The starting design was a helical minibinder of 91 residues, set against Cx9C motif-containing protein 4.

Target sequence: MPQKDPCQKQACEIQKCLQANNYMESKCQAVIQELRKCCARYPKGRSPVCSGFEKEEEEKLALKSASK

Starting design: SKKLEKEAIKDFREILRALEKLEKEDPSVKKYRRIFRLEAKFILKMAKDKEIGENALKFFKKIKKAAKKEGDVKKIKKLMKQFEKFVKANQ

The two are predicted to dock like this:
């Protein structure tokens, strides 16, 4: 049995929100942010649902390091 | 199946990268790229349901070809709208 994706719950909430709001991303920012937070907790490649955020997380980490 | 999951993730990443490049040429692609990146839950469903997974991968292959090889934004938009209908029908 394949291992459960650690961010699967957050991805499910996004899909529910998008469908309920006619795919309006702006109405789903809270649940999208929760997925971003979950994806930041795990290494790249650990979570298939985080595949769409890998570049954004790299950019945030680069900015955070530069501002220190 | 793990083979379908791995191939879907590979194609998913390639599509997003190609859309990002096309977005520089045509800003209307941004909306489709941002929504497509959020469809990642469906990758997990593809791995668990062989029939749905094979059909979804066919969409990914067509979108990938249109984005990487052809650069055909009109075709990409059409395919993505068809994929969204497929996803909704198979929730």
């Amino acid at each position: 049995m394949p291992q459960k994706d650690p961010c699967q719950k957050q991805a499910c909430e996004i899909q529910k929100c998008l469908q309920a709001n006619n795919y309006m991303e702006s109405k789903c920012q809270a649940v999208i942010q929760e997925l971003r937070k979950c994806c930041a907790r795990y290494p790249k490649g650990r979570s298939p649902v985080c595949s769409g955020f890998e570049k954004e997380e790299e950019e945030k980490l680069a900015l955070k390091s530069a501002s220190k | 199946s793990k083979k379908l999951e791995k191939e879907a993730i590979k194609d998913f990443r390639e599509i997003l990268r190609a859309l990002e490049k096309l977005e520089k040429e045509d800003p209307s692609v941004k909306k489709y790229r941002r929504i497509f990146r959020l469809e990642a839950k469906f990758i997990l469903k593809m791995a668990k349901d062989k029939e749905i997974g094979e059909n979804a991968l066919k969409f990914f292959k067509k979108i990938k070809k249109a984005a990487k090889k052809e650069g055909d934004v009109k075709k990409i938009k059409k395919l993505m709208k068809q994929f969204e209908k497929f996803v909704k029908a198979n929730q």

Nothing was tested at the bench: all structures and all effects on binding were computed predictions.

The binder sat on a mostly helical surface, chiefly through its first two helices. Helix 1 ran along the target from Pro48 to Lys55. Helix 2 placed Leu38 among hydrophobic target side chains, while its Arg34 and Arg37 reached acidic groups nearby. At the end of the binder, Gln91 rested against target Gln19. This design was the first running best, and each variant was built on the running best of the moment.

The first design changed Lys2 to Leu in helix 1 and Lys88 to His in helix 4. Lys2 had rested on target Pro2, and Lys88 had grazed target Gln19. Predicted binding weakened relative to the running best. The variant could not be placed reliably on the target, so its contacts offered no explanation, and neither mutation could be blamed alone.

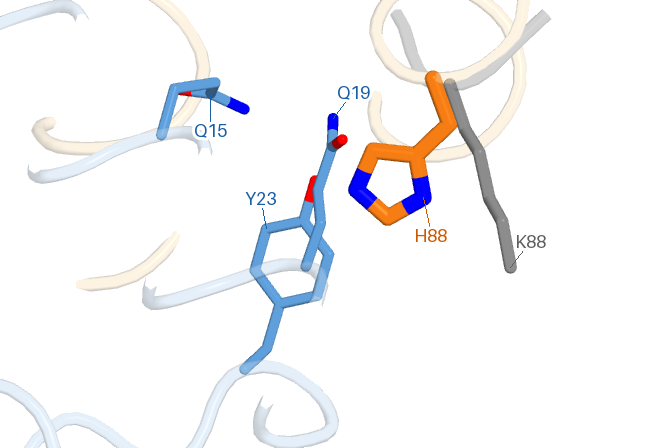
Lys88 to His, laid onto the earlier pose near target Gln15, Gln19 and Tyr23, with the old side chain gray, the new one orange and target residues blue. Dashes in these pictures mark polar contacts in a single prediction; the text counts only contacts that most of the models share.

The next design changed Arg34 to Ala and Leu38 to Lys, both in helix 2. Arg34 had formed a salt bridge with target Glu25, and Leu38 had nestled among target Ile14, Leu18, Glu25, Ile32 and Phe53. With these mutations, computed affinity slipped. No dependable pose emerged. Removing a charge pair and pushing a charge into a greasy patch could each have been costly.

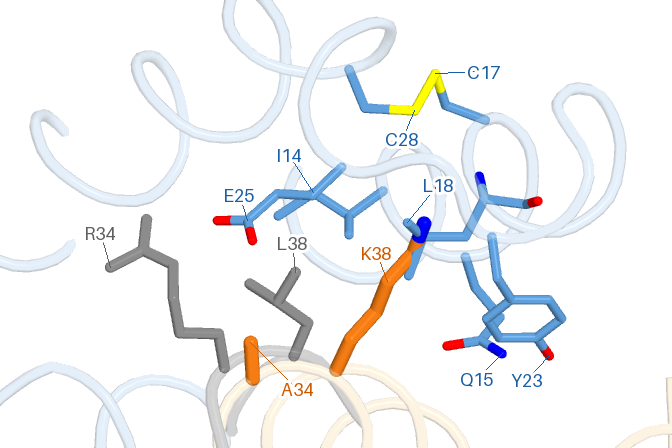
Arg34 to Ala and Leu38 to Lys, laid onto the earlier pose beside target Ile14, Leu18, Tyr23 and Glu25.

In helix 1, Arg13 to Glu replaced the salt-bridge partner of target Glu54. Carrying this mutation, the binder was expected to attach less firmly. Its placement was uncertain, but reversing the charge probably turned an attraction into a repulsion between carboxylates.

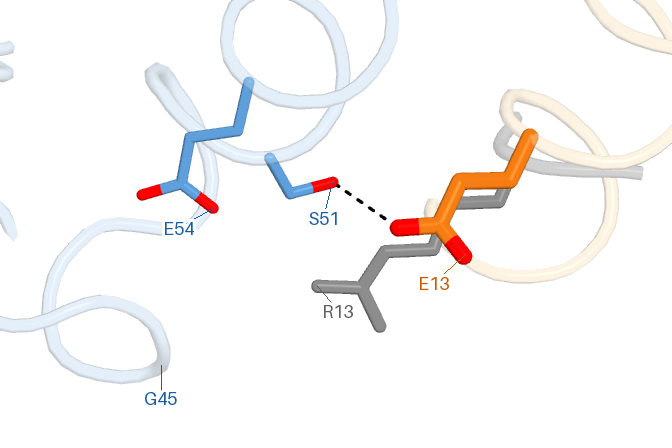
Arg13 to Glu, with target Gly45, Ser51 and Glu54.

Arg34 to Met altered only the arginine that paired with target Glu25, and which also lay near the like charge of target Arg36. As a variant of the running best, it was a weaker predicted binder. It had no reliable pose. Methionine keeps a long, flexible chain but drops the charge, suggesting that the salt bridge was worth more than any relief from repulsion.

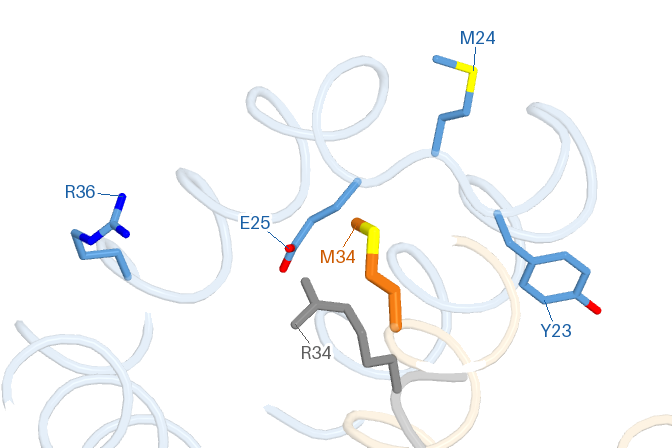
Arg34 to Met, with target Tyr23, Glu25 and Arg36.

Arg34 to Phe put an aromatic ring in place of the same partner of target Glu25. This form of the binder was modelled to grip less tightly. Its position was again unresolved. Alanine, methionine and phenylalanine differ widely in shape, yet none can pair with a carboxylate, which was their likely shared shortcoming.

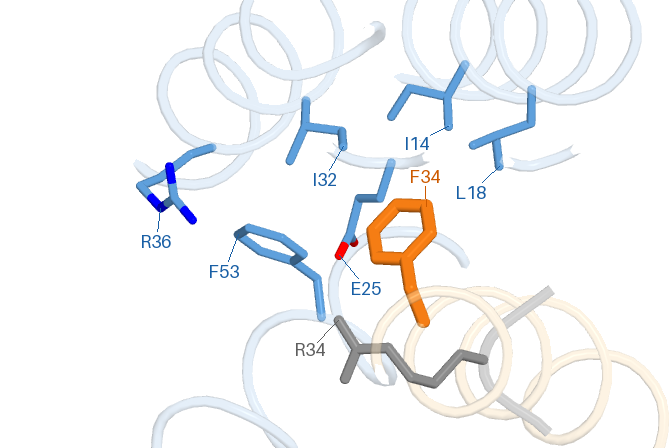
Arg34 to Phe, with target Leu18, Glu25, Ile32 and Arg36.

One turn along helix 2 came Arg37 to Trp. The arginine had bridged to target Glu25 and Glu56 and lain against Gly52 and Phe53, close to the target's Arg36. The prediction was for weakened binding relative to the running best. No trustworthy pose was found, though a broad, rigid indole may have fitted poorly where a flexible chain had lain.

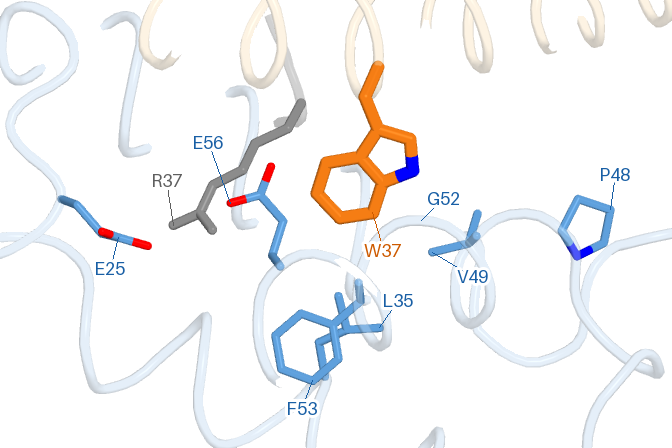
Arg37 to Trp, with target Glu25, Gly52, Phe53 and Glu56.

Another design combined Lys2 to His with Leu44 to Gln. Lys2 had touched target Pro2, while Leu44, in helix 2, had met target Asp5, Gln8, Pro48 and Val49. With both mutations made, predicted affinity was roughly preserved, and the starting design remained the running best. His2 had no lasting contact, and Gln44 kept only the polar partners, Asp5 and Gln8. Binder Val87 gained target Gln15 as binder Arg37 left target Phe53, so small gains and losses may have cancelled.

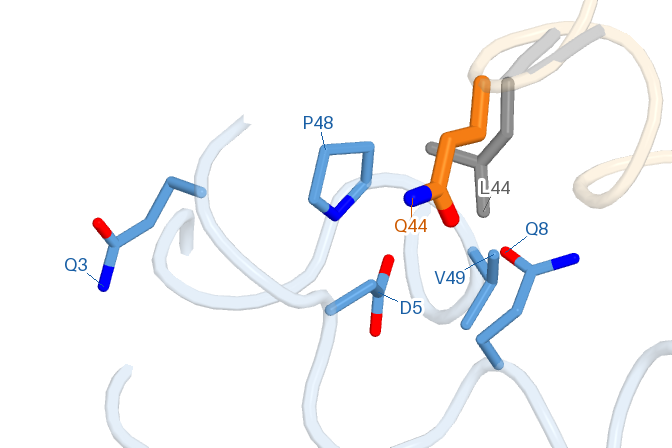
Leu44 to Gln, with target Asp5, Gln8, Pro48 and Val49.

Phe12 to Asn exchanged a helix 1 ring that had lain on target Ser51 for a small amide. Carrying it, the binder was predicted to hold less firmly. No pose could be trusted, but asparagine probably could not cover the surface that the flat ring had shielded from water.

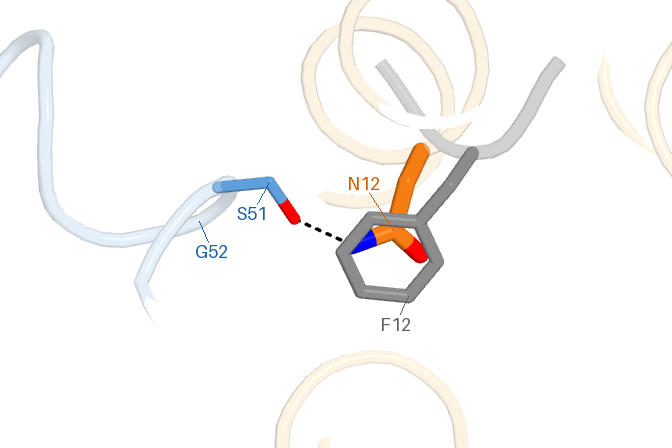
Phe12 to Asn, with target Ser51 and Gly52.

Lys41 to Ile and Lys45 to Gly were made together in helix 2. Lys41 had leaned on target Ala11 and Cys12, whereas Lys45 had no regular partner. This variant was a far stronger predicted binder and became the running best, carrying both mutations forward. Ile41 settled against target Val49 and Phe53, and Gly45 skimmed target Asp5, Gln8, Pro48 and Val49.

The effects spread along the interface. Binder Glu5 reached target Pro48, Arg37 hydrogen-bonded to the backbone of target Gly52, and the backbone of Leu38 bonded to target Gln15. Meanwhile binder Glu20 eased off target Lys55, Arg37 lost its bridge to target Glu25, and Arg34 no longer lay close to target Arg36. A hydrophobic residue facing a hydrophobic patch, with less bulk one turn away, plausibly let the helix seat better, although the contributions could not be separated.

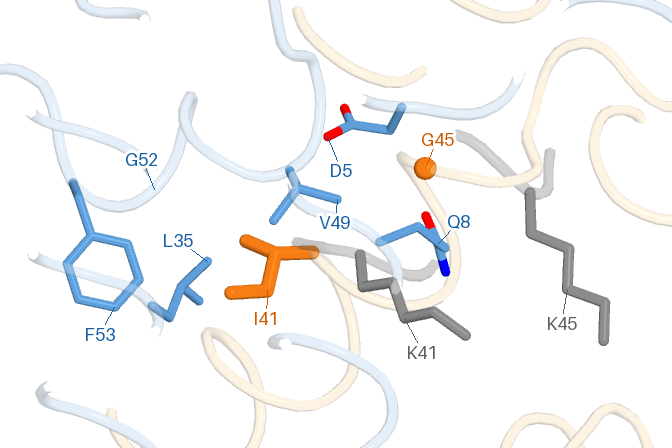
Lys41 to Ile and Lys45 to Gly, with the old binder laid onto the new pose near target Asp5, Gln8, Val49 and Phe53.

In helix 4, Glu84 to Arg reversed the charge of a residue lying against target Tyr23. The Arg84 form was computed to grip more tightly and became the running best. It still touched Tyr23, while binder Val87 lost contact with target Gln15. A guanidinium group generally suits the face of an aromatic ring better than a carboxylate does, which may explain the gain.

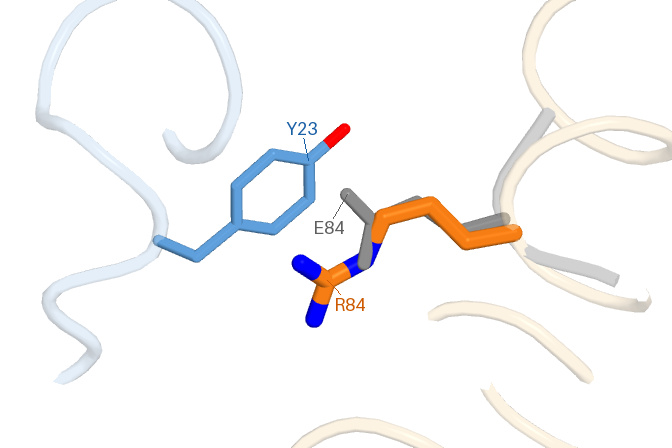
Glu84 to Arg, with target Tyr23.

The following design changed Glu20 to Lys in helix 1 and Gln91 to Pro at the binder's tail. Glu20 had only brushed target Lys55, and Gln91 had hydrogen-bonded to target Gln19. Binding was predicted to weaken relative to the running best. Neither new residue held a stable contact. The lost hydrogen bond, a positive charge introduced near Lys55, or both could have been responsible.

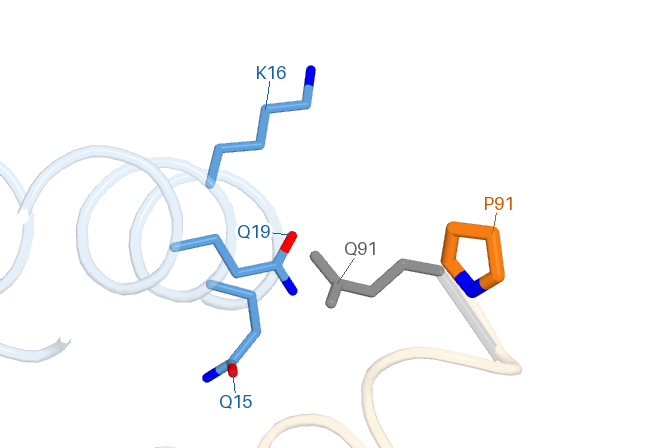
Gln91 to Pro, with target Gln15, Lys16 and Gln19.

Gln91 to Thr, made alone, shortened that same partner of target Gln19. Here modelled affinity was about preserved, and the running best kept its glutamine. Thr91 both touched Gln19 and hydrogen-bonded to it, and binder Val87 regained target Gln15. A smaller polar residue could apparently do the same job.

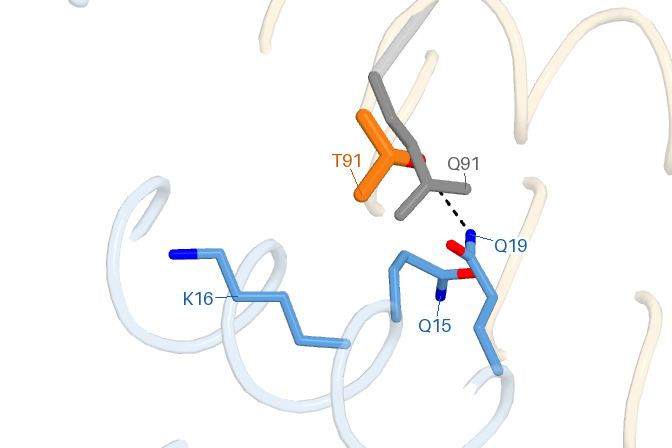
Gln91 to Thr, with target Gln15, Lys16 and Gln19.

Arg37 to Met was then paired with Lys48 to Asp, in the loop after helix 2. Arg37 had lain on target Gly52 and Phe53, bonded to the Gly52 backbone and bridged to target Glu56, but remained near target Arg36. Lys48 had no consistent contact. Carrying both mutations, the binder was expected to attach more firmly, and it became the running best.

Met37 kept only the packing against Gly52, and Asp48 lightly met target Lys4. Removing a positive charge beside Arg36 may have outweighed the lost polar bonds, with slender methionine fitting where tryptophan had not. The loop's new negative charge near Lys4 might equally have helped.

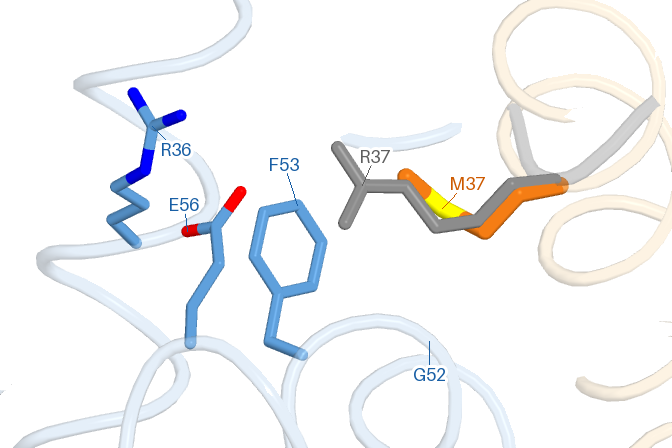
Arg37 to Met, with target Arg36, Gly52, Phe53 and Glu56.

Next came Asp48 to Glu with Arg84 to Ile. Asp48 had just reached target Lys4, and Arg84 had rested on target Tyr23. This form was predicted to grip less tightly. Yet Glu48 made a salt bridge with Lys4, and Ile84 still touched Tyr23. Losing arginine's charge beside the ring was one possible cost, and another was that binder Glu20 now approached the like charge of target Glu59.

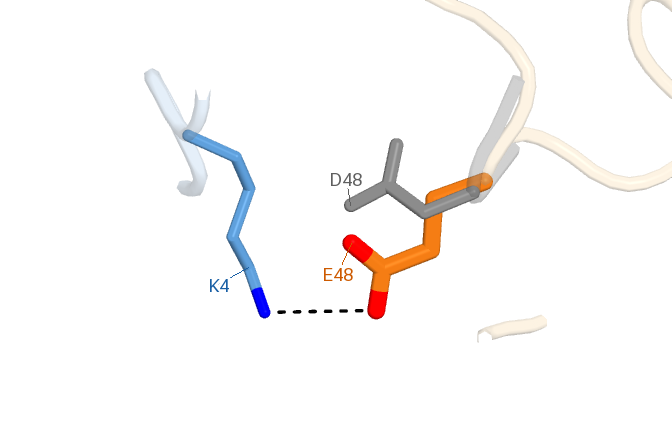
Asp48 to Glu, with target Lys4.

Glu39 to Lys reversed a helix 2 charge at the fringe of target Gln15 and Tyr23. As a variant of the running best, it was computed to be a weaker binder. Lys39 lay against both residues and hydrogen-bonded to Gln15, so the contacts did not explain the loss.

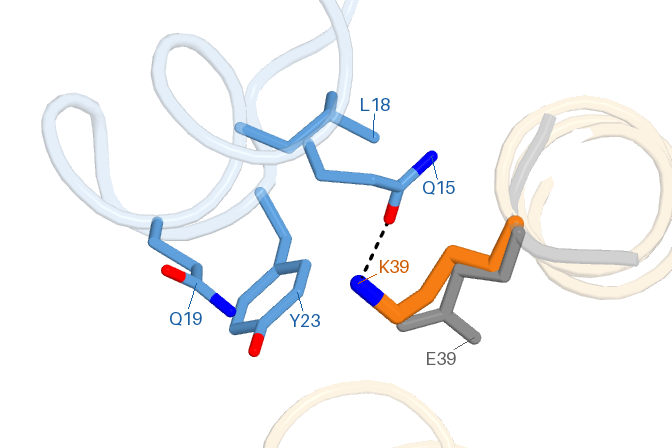
Glu39 to Lys, with target Gln15, Leu18, Gln19 and Tyr23.

Arg13 to His and Gln91 to Leu replaced, respectively, the salt-bridge partner of target Glu54 and the hydrogen-bond partner of target Gln19. Modelled binding weakened relative to the running best. His13 instead touched target Ser51, Leu91 met target Gln15, and binder Ile35 gained target Leu18. The added packing apparently did not repay the missing polar bonds, in keeping with the earlier mutations at both positions.

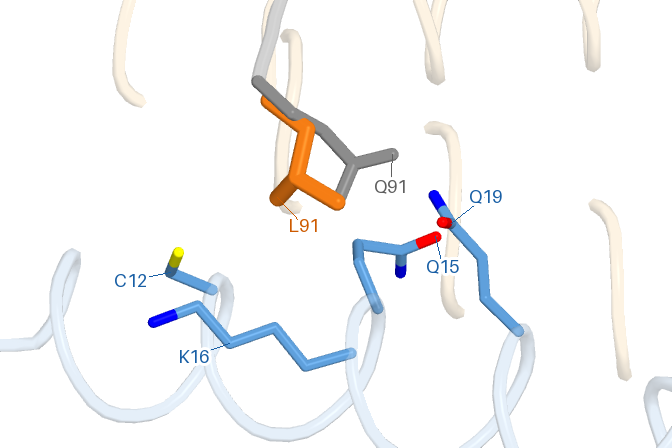
Gln91 to Leu, with target Cys12, Gln15, Lys16 and Gln19.

Another design joined Glu20 to His with Gly45 to Pro. In the running best, Glu20 formed a salt bridge with target Lys55, and Gly45 lay just within reach of target Asp5, Gln8, Pro48 and Val49. With these mutations, predicted affinity fell sharply. His20 touched Lys55 without the bridge, and Pro45 pressed on Asp5, Gln8 and Val49. Binder Glu5 lost target Pro48, and the backbone of binder Phe42 lost its hydrogen bond to target Gln8. Proline lacks the amide hydrogen that a helix relies on and may have distorted helix 2, although the lost charge pair could also have mattered.

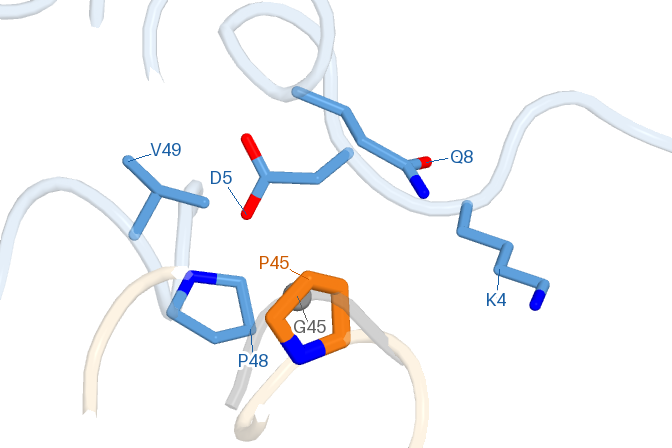
Gly45 to Pro, with target Asp5, Gln8, Pro48 and Val49.

Ile41 to Asn was combined with Asp48 to Glu. Ile41 had sat against target Val49, and Asp48 had grazed target Lys4. Carrying the pair, the binder was expected to attach less firmly. Asn41 stayed on Val49 and hydrogen-bonded to the target backbone at Val49 and Gly52, while Glu48 again bridged to Lys4. Binder Met37 gained target Phe53, and Leu38 lost target Glu25. Stripping water from an amide may have cost more than its new bonds returned, but Glu48 appeared in two losing designs and could not be cleared.

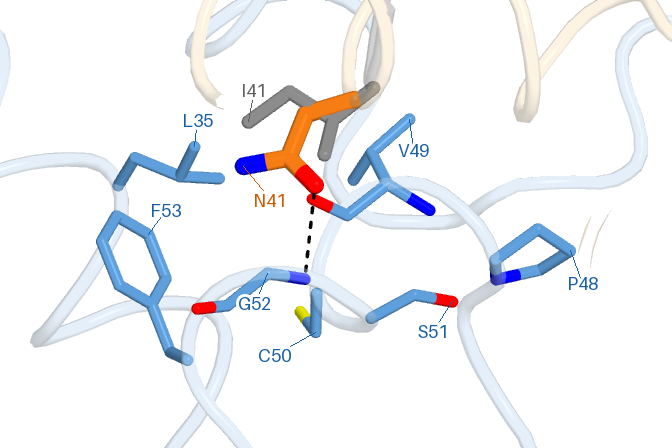
Ile41 to Asn, with target Leu35, Val49, Gly52 and Phe53.

Leu44 to Phe enlarged a helix 2 residue that by now rested on target Pro48. The Phe44 form was predicted to grip far less tightly. The ring touched Pro48 and reached target Gly52, while binder Met37 lost Gly52 and the Phe42 backbone lost its bond to target Gln8. Although binder Ile35 gained target Leu18, the extra bulk probably shifted helix 2 out of its seat.

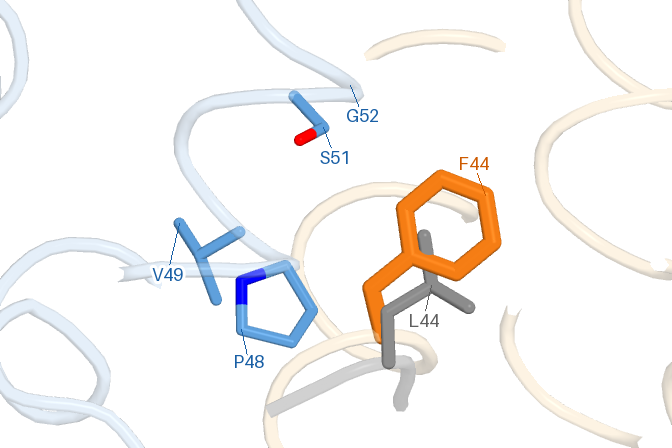
Leu44 to Phe, with target Pro48, Val49, Ser51 and Gly52.

The best design overall carried Arg37 to Met, Lys41 to Ile, Lys45 to Gly, Lys48 to Asp and Glu84 to Arg. Its predicted binding was far better than that of the starting design, and its interface was modelled with confidence.

Final design: SKKLEKEAIKDFREILRALEKLEKEDPSVKKYRRIFMLEAIFILGMADDKEIGENALKFFKKIKKAAKKEGDVKKIKKLMKQFRKFVKANQ

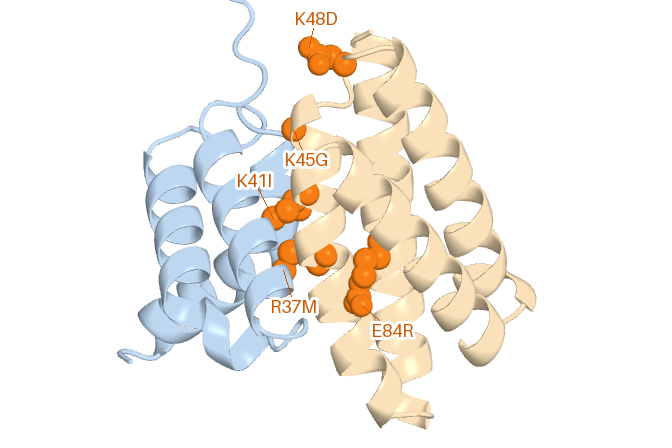
The whole final complex, with the target pale blue, the binder pale orange and the side chains that differ from the start as orange spheres.

Against this target, the predictions favored a hydrophobic centre on binder helix 2: Leu38 among target Ile14, Leu18 and Ile32, Ile41 on target Val49, and flexible Met37 on target Gly52. Binder Phe12 covered target Ser51 and Gly52, while Phe42 lay on target Ala11, Cys12 and Gln15 and bonded through its backbone to target Gln8. That bond vanished in both of the steepest losses. A medium-sized side chain suited binder position 44, and glycine appeared to suit 45, although the gains at 37, 41, 45 and 48 all came from paired mutations.

Around that centre, the predictions favored matched polar partners: binder Arg13 for target Glu54, Arg34 for target Glu25, Arg84 for target Tyr23, glutamine or threonine at 91 for target Gln19 and, less certainly, Glu20 for target Lys55. They argued against large rings at binder positions 37 and 44, nonpolar residues at 34, an acid at 13, a small amide at 12 and lysine at 39. Paired designs also cast doubt on proline at 45 and on polar side chains at 38 and 41. An added hydrogen bond or salt bridge was not enough to ensure better predicted binding, so each is best weighed against what the rest of the interface gives up.